Side-chain requirements of a minibinder against a bacterial SprT-like domain

The site on this bacterial SprT-like domain-containing protein mixes exposed aromatic and aliphatic side chains with charged residues and loop backbone. A binder must cover the nonpolar surface without burying polar groups that have no partner. All structures and binding outcomes described here are computational estimates, and none has been measured.

Target sequence: MGNFKRMMETSFLIERIDYLQTARELIRQYGLKSKIKMGRGKDFGEYVPETDTVTIRPSYPNVKEFLMTVLHEIGHALDAKRLGVRKYIKKYTQAGTMAAYDGLDPHDDNKWEEKAERFAKKELSKWM

Starting design, a 64-residue minibinder: SEEEAAREAIAILNEAQANPEKIDEAKAKLKKVRAKLDPENQEVLDQIQVEQFLKPREKLAKMQ

Predicted complex (target, then binder):
């Protein structure tokens, strides 16, 4: 451990980032009351509109990937809040069906996934 | 030196906490410090920066 790390951790009283607490605070900063859960799955994150729940992993390759993941899920939660859960699920499903009809991936080429990713990219600079 | 980079980053972060309207300026200065760091120390700075930028927003909301 180098002098930079020791000095920074001493000055700010942090040894490593608390992903769960940080995700809870991020959710709150965007005016959401979404639940946060720690998952063990292979996916970096997930948003479940039915339960208004964001799931994160216990670890990430770096804090940028953690932040992009949570902001992406926050993007979904904000859209679900704005439209209402039932309408959001319907529109998300319709967008996935349209992508599949075009020979594309119903998740990766879904406009709601693209919107959440654009939200995360835009908001990232706010926190980094 | 690592010590000089740490002192610079600490000063920038402390100023941003005291002057939240200067956060964008602080980010620009921190990018210059970050560029001088090896990858391990870049991650240390990134983690602290994320934690500290959340604190200034929370602090501002409470200062009203």
């Amino acid at each position: 451990m180098g002098n930079f790390k020791r000095m920074m951790e001493t000055s700010f009283l942090i040894e490593r980032i608390d992903y769960l607490q940080t995700a809870r605070e991020l959710i709150r900063q965007y005016g959401l009351k979404s639940k946060i859960k720690m998952g063990r799955g292979k996916d970096f994150g997930e948003y479940v509109p039915e339960t208004d729940t964001v799931t994160i992993r216990p670890s990430y390759p770096n804090v940028k990937e953690f932040l992009m993941t949570v902001l992406h899920e926050i993007g979904h939660a904000l859209d679900a809040k704005r439209l209402g859960v039932r309408k959001y699920i319907k529109k998300y499903t319709q967008a996935g069906t349209m992508a599949a009809y075009d020979g594309l991936d119903p998740h990766d080429d879904n406009k709601w996934e693209e919107k959440a990713e654009r939200f995360a990219k835009k908001e990232l600079s706010k926190w980094m | 030196s690592e010590e000089e980079a740490a002192r610079e980053a600490i000063a920038i972060l402390n100023e941003a906490q005291a002057n939240p309207e200067k956060i964008d300026e602080a980010k620009a200065k921190l990018k210059k410090v970050r560029a001088k760091l090896d990858p391990e120390n870049q991650e240390v700075l990134d983690q602290i920066q994320v934690e500290q930028f959340l604190k200034p927003r929370e602090k501002l909301a409470k200062m009203q």

Binder helix 1 lies against target Phe4, Met7, Met8 and Phe12. Helix 3 runs from target Phe4 past Ile14, Ile17 and Val63 to Trp127, and helix 2 reaches the target's C-terminal backbone. Each step makes replacements in the template, meaning the best design so far, and is compared with it. Replacements always refer to the binder.

Step 1. Gln49Asp + Phe53Leu is predicted to make binding much weaker. Both helix 3 residues only graze the target in the template, Gln49 at Trp127 and Met128 and Phe53 at Trp127. The variant has no reliable placement, so its contacts are unknown. A new charge and a lost ring beside the target tryptophan may matter, but such light contacts do not explain so large a loss.

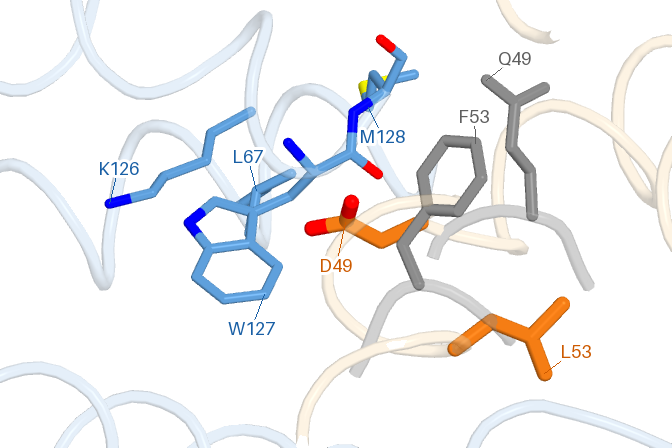
Gln49Asp + Phe53Leu overlaid on the template pose near target Trp127 and Met128, with old side chains in gray, new ones in orange and target residues in blue. These views use one predicted model apiece and draw its polar contacts as dashes; the discussion ignores those that don't recur across predictions.

Step 2. If Glu3Thr + Lys27Thr + Leu45Trp + Glu58Lys is tested, it should come out far behind the template. Binder Glu3 hydrogen-bonds to target Asn3, Lys27 to the backbone of target Ser125 and Lys126, and Leu45 rests against target Phe4. Threonine may be too short for those bonds, and tryptophan may crowd the ring. Lys58 would remove a repulsion from target Glu25, but no convincing complex emerges to show any benefit.

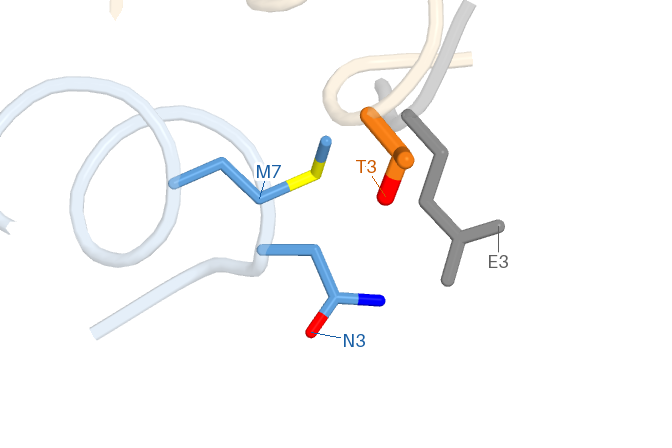
Glu3Thr overlaid on the template pose beside target Asn3 and Met7.

Step 3. The predicted grip of the Glu43Gln + Glu51Arg variant loosens sharply. In helix 3, Glu43 touches target Asn62 and hydrogen-bonds to the backbone of target Val63, while Glu51 lies against target Ile14 and Ile17 and bonds to Thr22. The variant's placement is uncertain. An amide may accept the backbone bond less well, or a long cation may fit poorly beside the isoleucines.

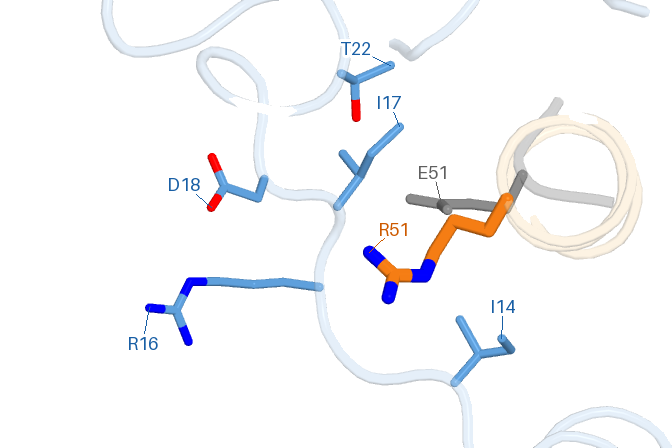
Glu51Arg with target Ile14, Arg16, Ile17 and Thr22.

Step 4. Ala5Phe + Glu51Val makes little difference to predicted binding, and the template is retained. Binder Phe5 meets target Phe4, as alanine does. Val51 keeps contact with target Ile14 and Ile17 but cannot bond to Thr22, so that bond appears dispensable. Elsewhere, binder Glu58 gains a salt bridge to target Arg28, and binder Ile48 loses touch with target Ile14.

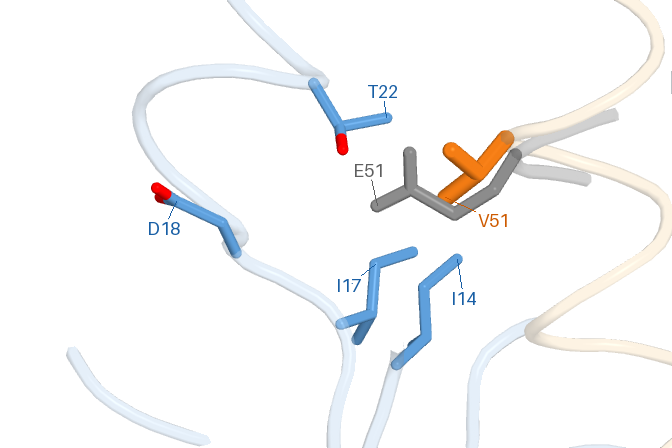
Glu51Val with target Ile14, Ile17 and Thr22.

Step 5. Ala6Trp + Asn41Phe + Glu43Asn + Glu51Val is expected to fall far behind the template. No dependable pose is found. Since Val51 is tolerated in step 4, suspicion falls on the other replacements. Binder Ala6 sits against target Phe4 and Met7, and Asn41 also touches Phe4, so large rings could overfill this region. Asn43 may not reach the target Val63 backbone.

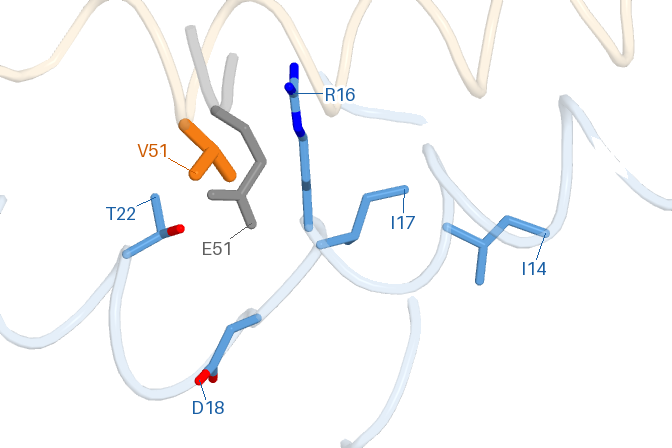
Glu51Val with target Ile14, Arg16, Ile17 and Thr22.

Step 6. With Arg7Pro + Ala9His, the modelled grip loosens greatly. Binder Arg7 only brushes target Met7, whereas Ala9 lies against target Met8. Proline could disrupt helix 1, and histidine could be too bulky for the alanine's space. The variant cannot be placed well enough to distinguish these possibilities.

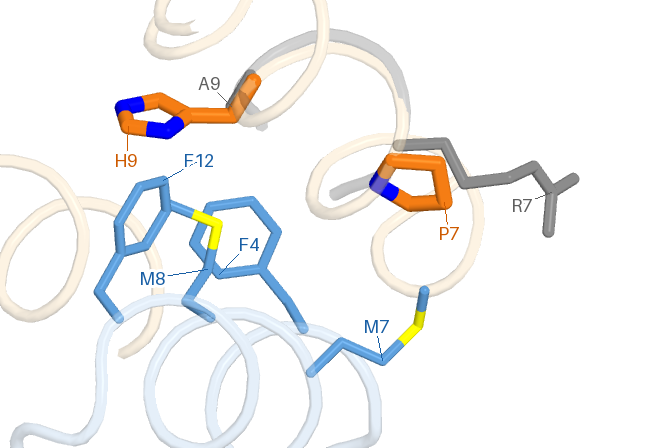
Arg7Pro + Ala9His overlaid on the template pose near target Phe4, Met7, Met8 and Phe12.

Step 7. Gln47Arg + Glu51Ile makes predicted binding stronger, and the variant becomes the template. Binder Gln47 hydrogen-bonds to the backbone of target Ile17; Arg47 instead forms a salt bridge with target Glu9 while still touching Val63. Ile51 gives up the bond to target Thr22 and sets a hydrocarbon side chain against Ile14 and Ile17. Charge pairing and a better nonpolar match could both contribute. Nearby, binder Leu54 gains a backbone hydrogen bond to target Gln29, while binder Val50 loses contact with target Ile17.

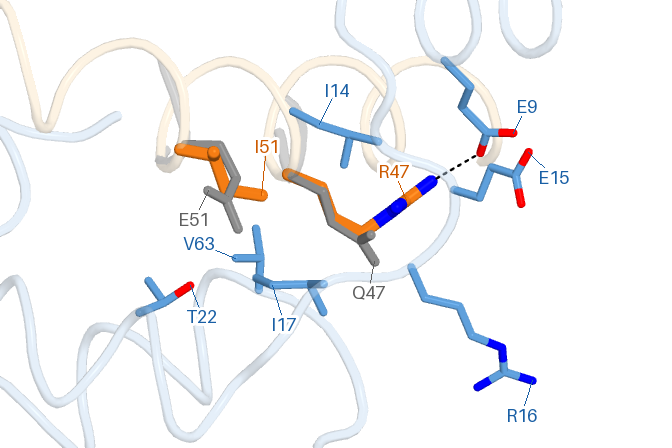
Gln47Arg + Glu51Ile with target Glu9, Ile14, Ile17, Thr22 and Val63.

Step 8. If tested, Lys27Asp + Ile48Thr should trail the template by a wide margin. Binder Ile48 nestles among target Met8, Glu9, Phe12 and Ile14, a largely nonpolar setting that threonine would probably fill poorly. Aspartate, unlike lysine, cannot donate a hydrogen bond to the target Ser125 backbone. The variant lacks a credible pose, and either change could be responsible.

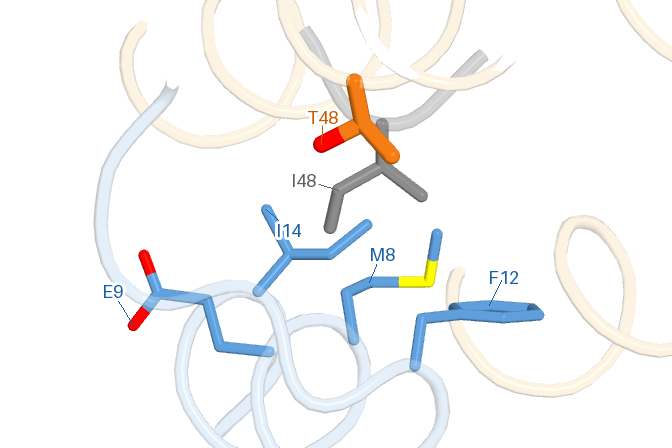
Ile48Thr overlaid on the template pose among target Met8, Glu9, Phe12 and Ile14.

Step 9. The grip of the Lys27Asn + Val50Leu variant is predicted to loosen substantially. Binder Lys27 bonds to the target Ser125 backbone and touches Met128, while Val50 contacts target Val63 and Leu67. The variant settles into no clear position. Asparagine can still donate hydrogen bonds and leucine is still nonpolar, so the template contacts offer no obvious explanation.

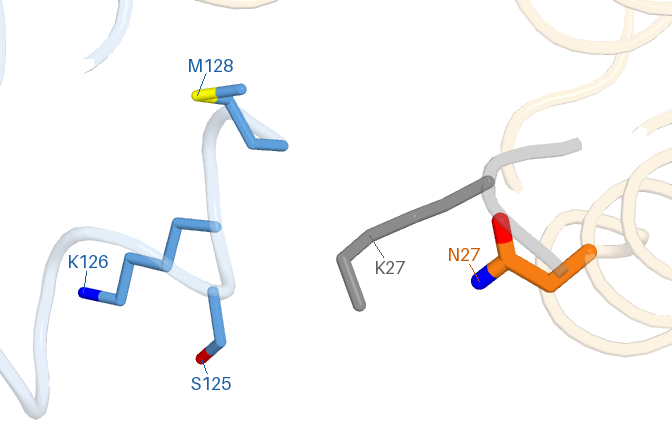
Lys27Asn overlaid on the template pose beside target Ser125, Lys126 and Met128.

Step 10. Leu13Lys + Asp46Gln makes computed binding much weaker. Leu13 in helix 1 covers target Phe12, and Asp46 in helix 3 touches target Met128. A charge in place of the leucine plausibly spoils the nonpolar cover over that ring. Without a trustworthy complex, the share due to Gln46 is unknown.

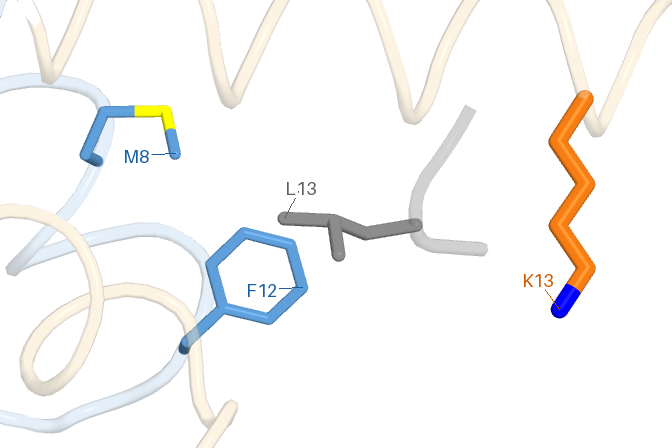
Leu13Lys overlaid on the template pose near target Met8 and Phe12.

Step 11. Arg7His + Leu13Gln + Glu43Val + Glu58Gln should finish far behind the template if tested. Its binding mode is unresolved. Binder position 13 again becomes polar beside target Phe12, and Val43 has no side-chain group to bond with the target Val63 backbone. These seem likelier causes than altering the peripheral Arg7 or neutralizing Glu58 near target Glu25.

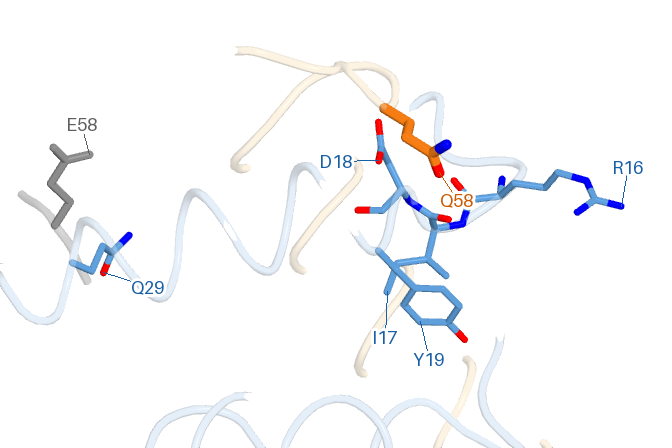
Glu58Gln overlaid on the template pose, with target Arg16, Ile17, Asp18, Tyr19 and Gln29.

Step 12. The expected grip of Arg7Ile + Glu43Asn + Val44Glu + Leu54Thr loosens markedly. No firm pose is obtained. Glu44 would bring a charge to where binder valine meets target Phe4 and Lys5, and Thr54 would shrink the side chain lying against target Glu25, Leu26 and Trp127. Lost nonpolar contact is a reasonable inference, although binder Glu43 and the lightly engaged Arg7 change too.

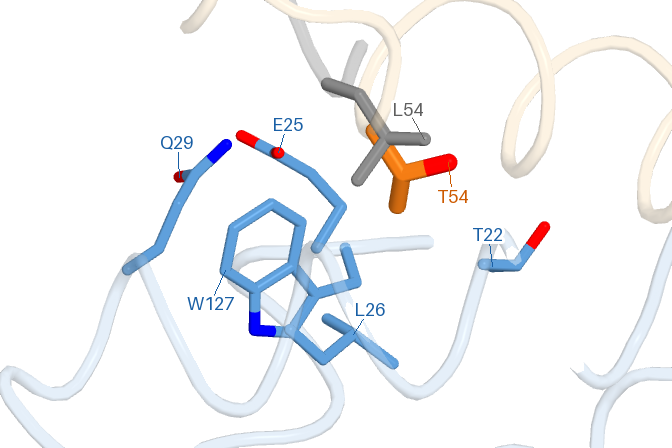
Leu54Thr with target Thr22, Glu25, Leu26, Gln29 and Trp127.

Step 13. Glu43Asp + Asp46Gln is predicted to weaken binding greatly, leaving no well-defined complex. Aspartate keeps the charge of binder Glu43 but is one methylene shorter, so reach to the target Val63 backbone may matter. However, Gln46, which replaces a contact with target Met128, is also present in step 10 and could account for both losses.

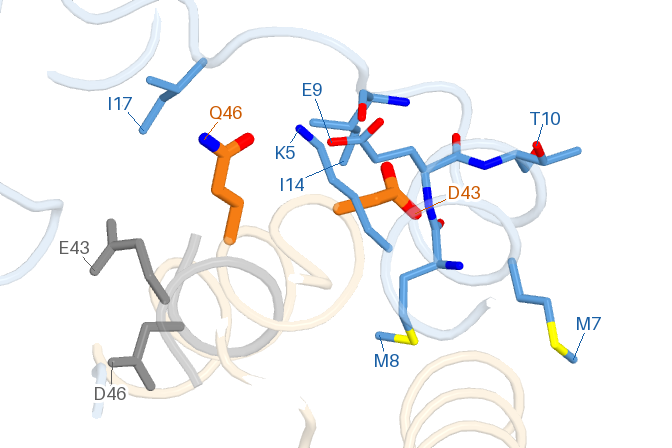
Glu43Asp + Asp46Gln overlaid on the template pose, with target Lys5, Met8, Glu9, Ile14 and Ile17.

Step 14. If Lys27Asn + Lys29Ala + Val50Leu + Gln52Met is tested, it should come out ahead of the template, which it replaces. Binder Leu50 touches target Thr22, Phe66, Leu67 and Trp127, where valine reaches Val63 and Leu67. Met52 keeps the contact with target Phe12 and extends to Ile14, suggesting fuller nonpolar coverage. Asn27 bonds to the backbone of target Ser125 and Lys126, and binder Glu58 no longer sits close to target Glu25. Position 29 has no steady target contact before or after. Because Lys27Asn + Val50Leu fares badly in step 9, the reversal depends on Met52, Ala29 or both.

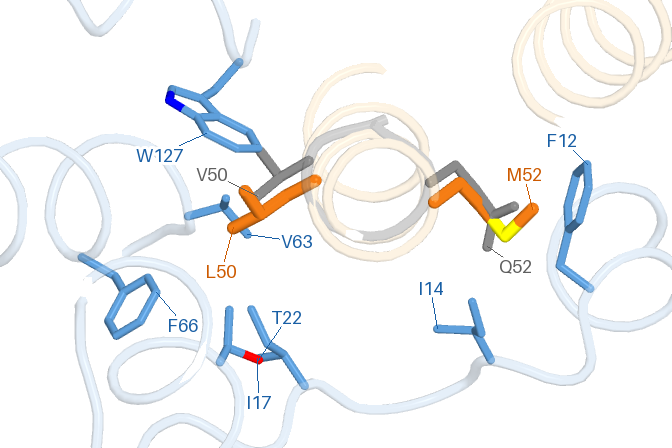
Val50Leu + Gln52Met with target Phe12, Ile14, Thr22, Phe66 and Trp127.

Step 15. The modelled grip of Ala5Phe + Asn41Gln neither tightens nor loosens appreciably, so the template stands. Both positions touch target Phe4 before and after. Binder Val44 gains contact with target Met8, while binder Asn27 loses its bond to target Lys126 and binder Arg47 leaves target Val63. As in step 4, a ring at position 5 is accommodated without evident benefit.

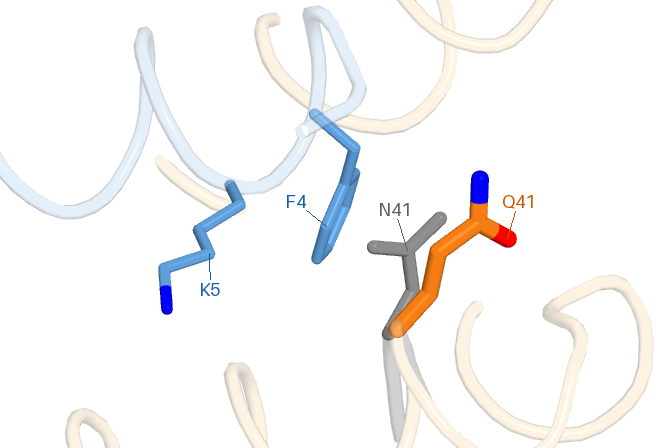
Asn41Gln with target Phe4 and Lys5.

Step 16. Met52Gln + Leu54Arg makes predicted binding far weaker. Gln52 undoes the methionine that spans target Phe12 and Ile14, and Arg54 puts a charge where leucine meets target Leu26 and Trp127. Target Glu25 is a potential partner for arginine, but no reliable complex shows such a pair. Both positions probably favor nonpolar side chains in this template.

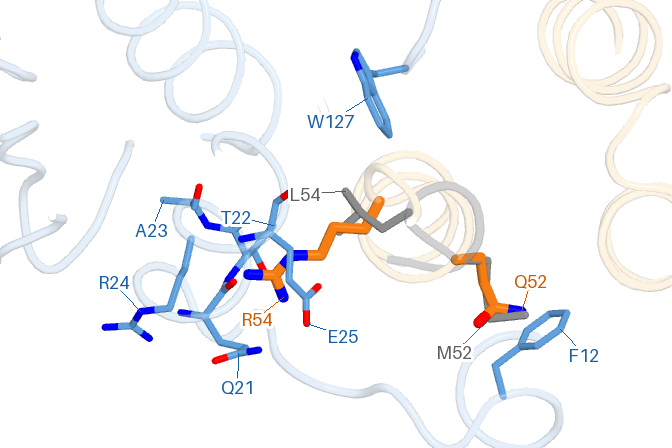
Met52Gln + Leu54Arg overlaid on the template pose near target Phe12, Thr22, Glu25 and Trp127.

Step 17. Asn41Gln + Pro56Ile is expected to come out ahead of the template and is carried forward. Binder Gln41 touches target Phe4 as asparagine does, neither residue at position 56 makes steady target contact, and binder Asn27 loses its bond to target Lys126. The contacts therefore do not explain the gain. Gln41 brings no net benefit alongside Phe5 in step 15, so removing a proline from helix 3 may help by steadying the helix, although this is not tested alone.

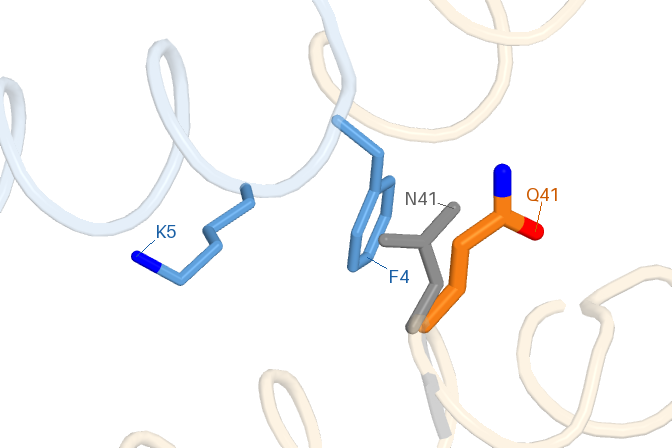
Asn41Gln beside target Phe4 and Lys5.

The step 17 variant is the best design overall. It has a confidently modelled interface and is predicted to bind far better than the starting design. It carries Lys27Asn + Lys29Ala + Asn41Gln + Gln47Arg + Val50Leu + Glu51Ile + Gln52Met + Pro56Ile.

Final design: SEEEAAREAIAILNEAQANPEKIDEANAALKKVRAKLDPEQQEVLDRIQLIMFLKIREKLAKMQ

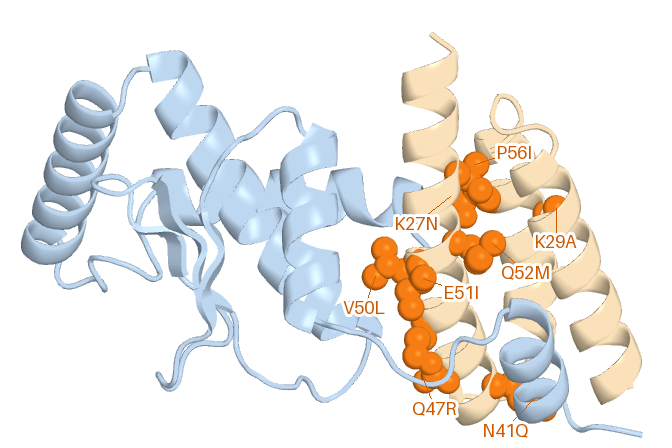
The final complex, with the target in pale blue, the binder in pale orange and side chains that differ from the start as orange spheres.

For this target, the predictions favor a largely nonpolar face on helix 3. Binder Ile48, Ile51 and Met52 cover the patch formed by target Met8, Phe12, Ile14 and Ile17, while Leu50, Phe53 and Leu54 gather around target Trp127. Binder Val44 and Leu45 meet target Phe4. Helix 1 completes the surface with small residues at positions 6 and 9, and with Ile10 and Leu13 against target Phe12.

The favored polar groups have specific partners: binder Arg47 with target Glu9, binder Glu43 with the target Val63 backbone, and a hydrogen-bond donor at position 27 with the target Ser125 backbone. In the final model, binder Glu58 also pairs with target Arg28. Every variant that replaces Glu43 or Asp46 is predicted to bind much worse.

Because replacements always come in groups, preferences at single positions remain inferences, and a pair that fares badly in one setting can be part of a gain in another. Within that limit, the predictions argue against bulky rings at binder positions 6, 9, 41 and 45, polar or charged replacements at 13, 44, 48 and 54, arginine at 51, and proline within the contacting helices.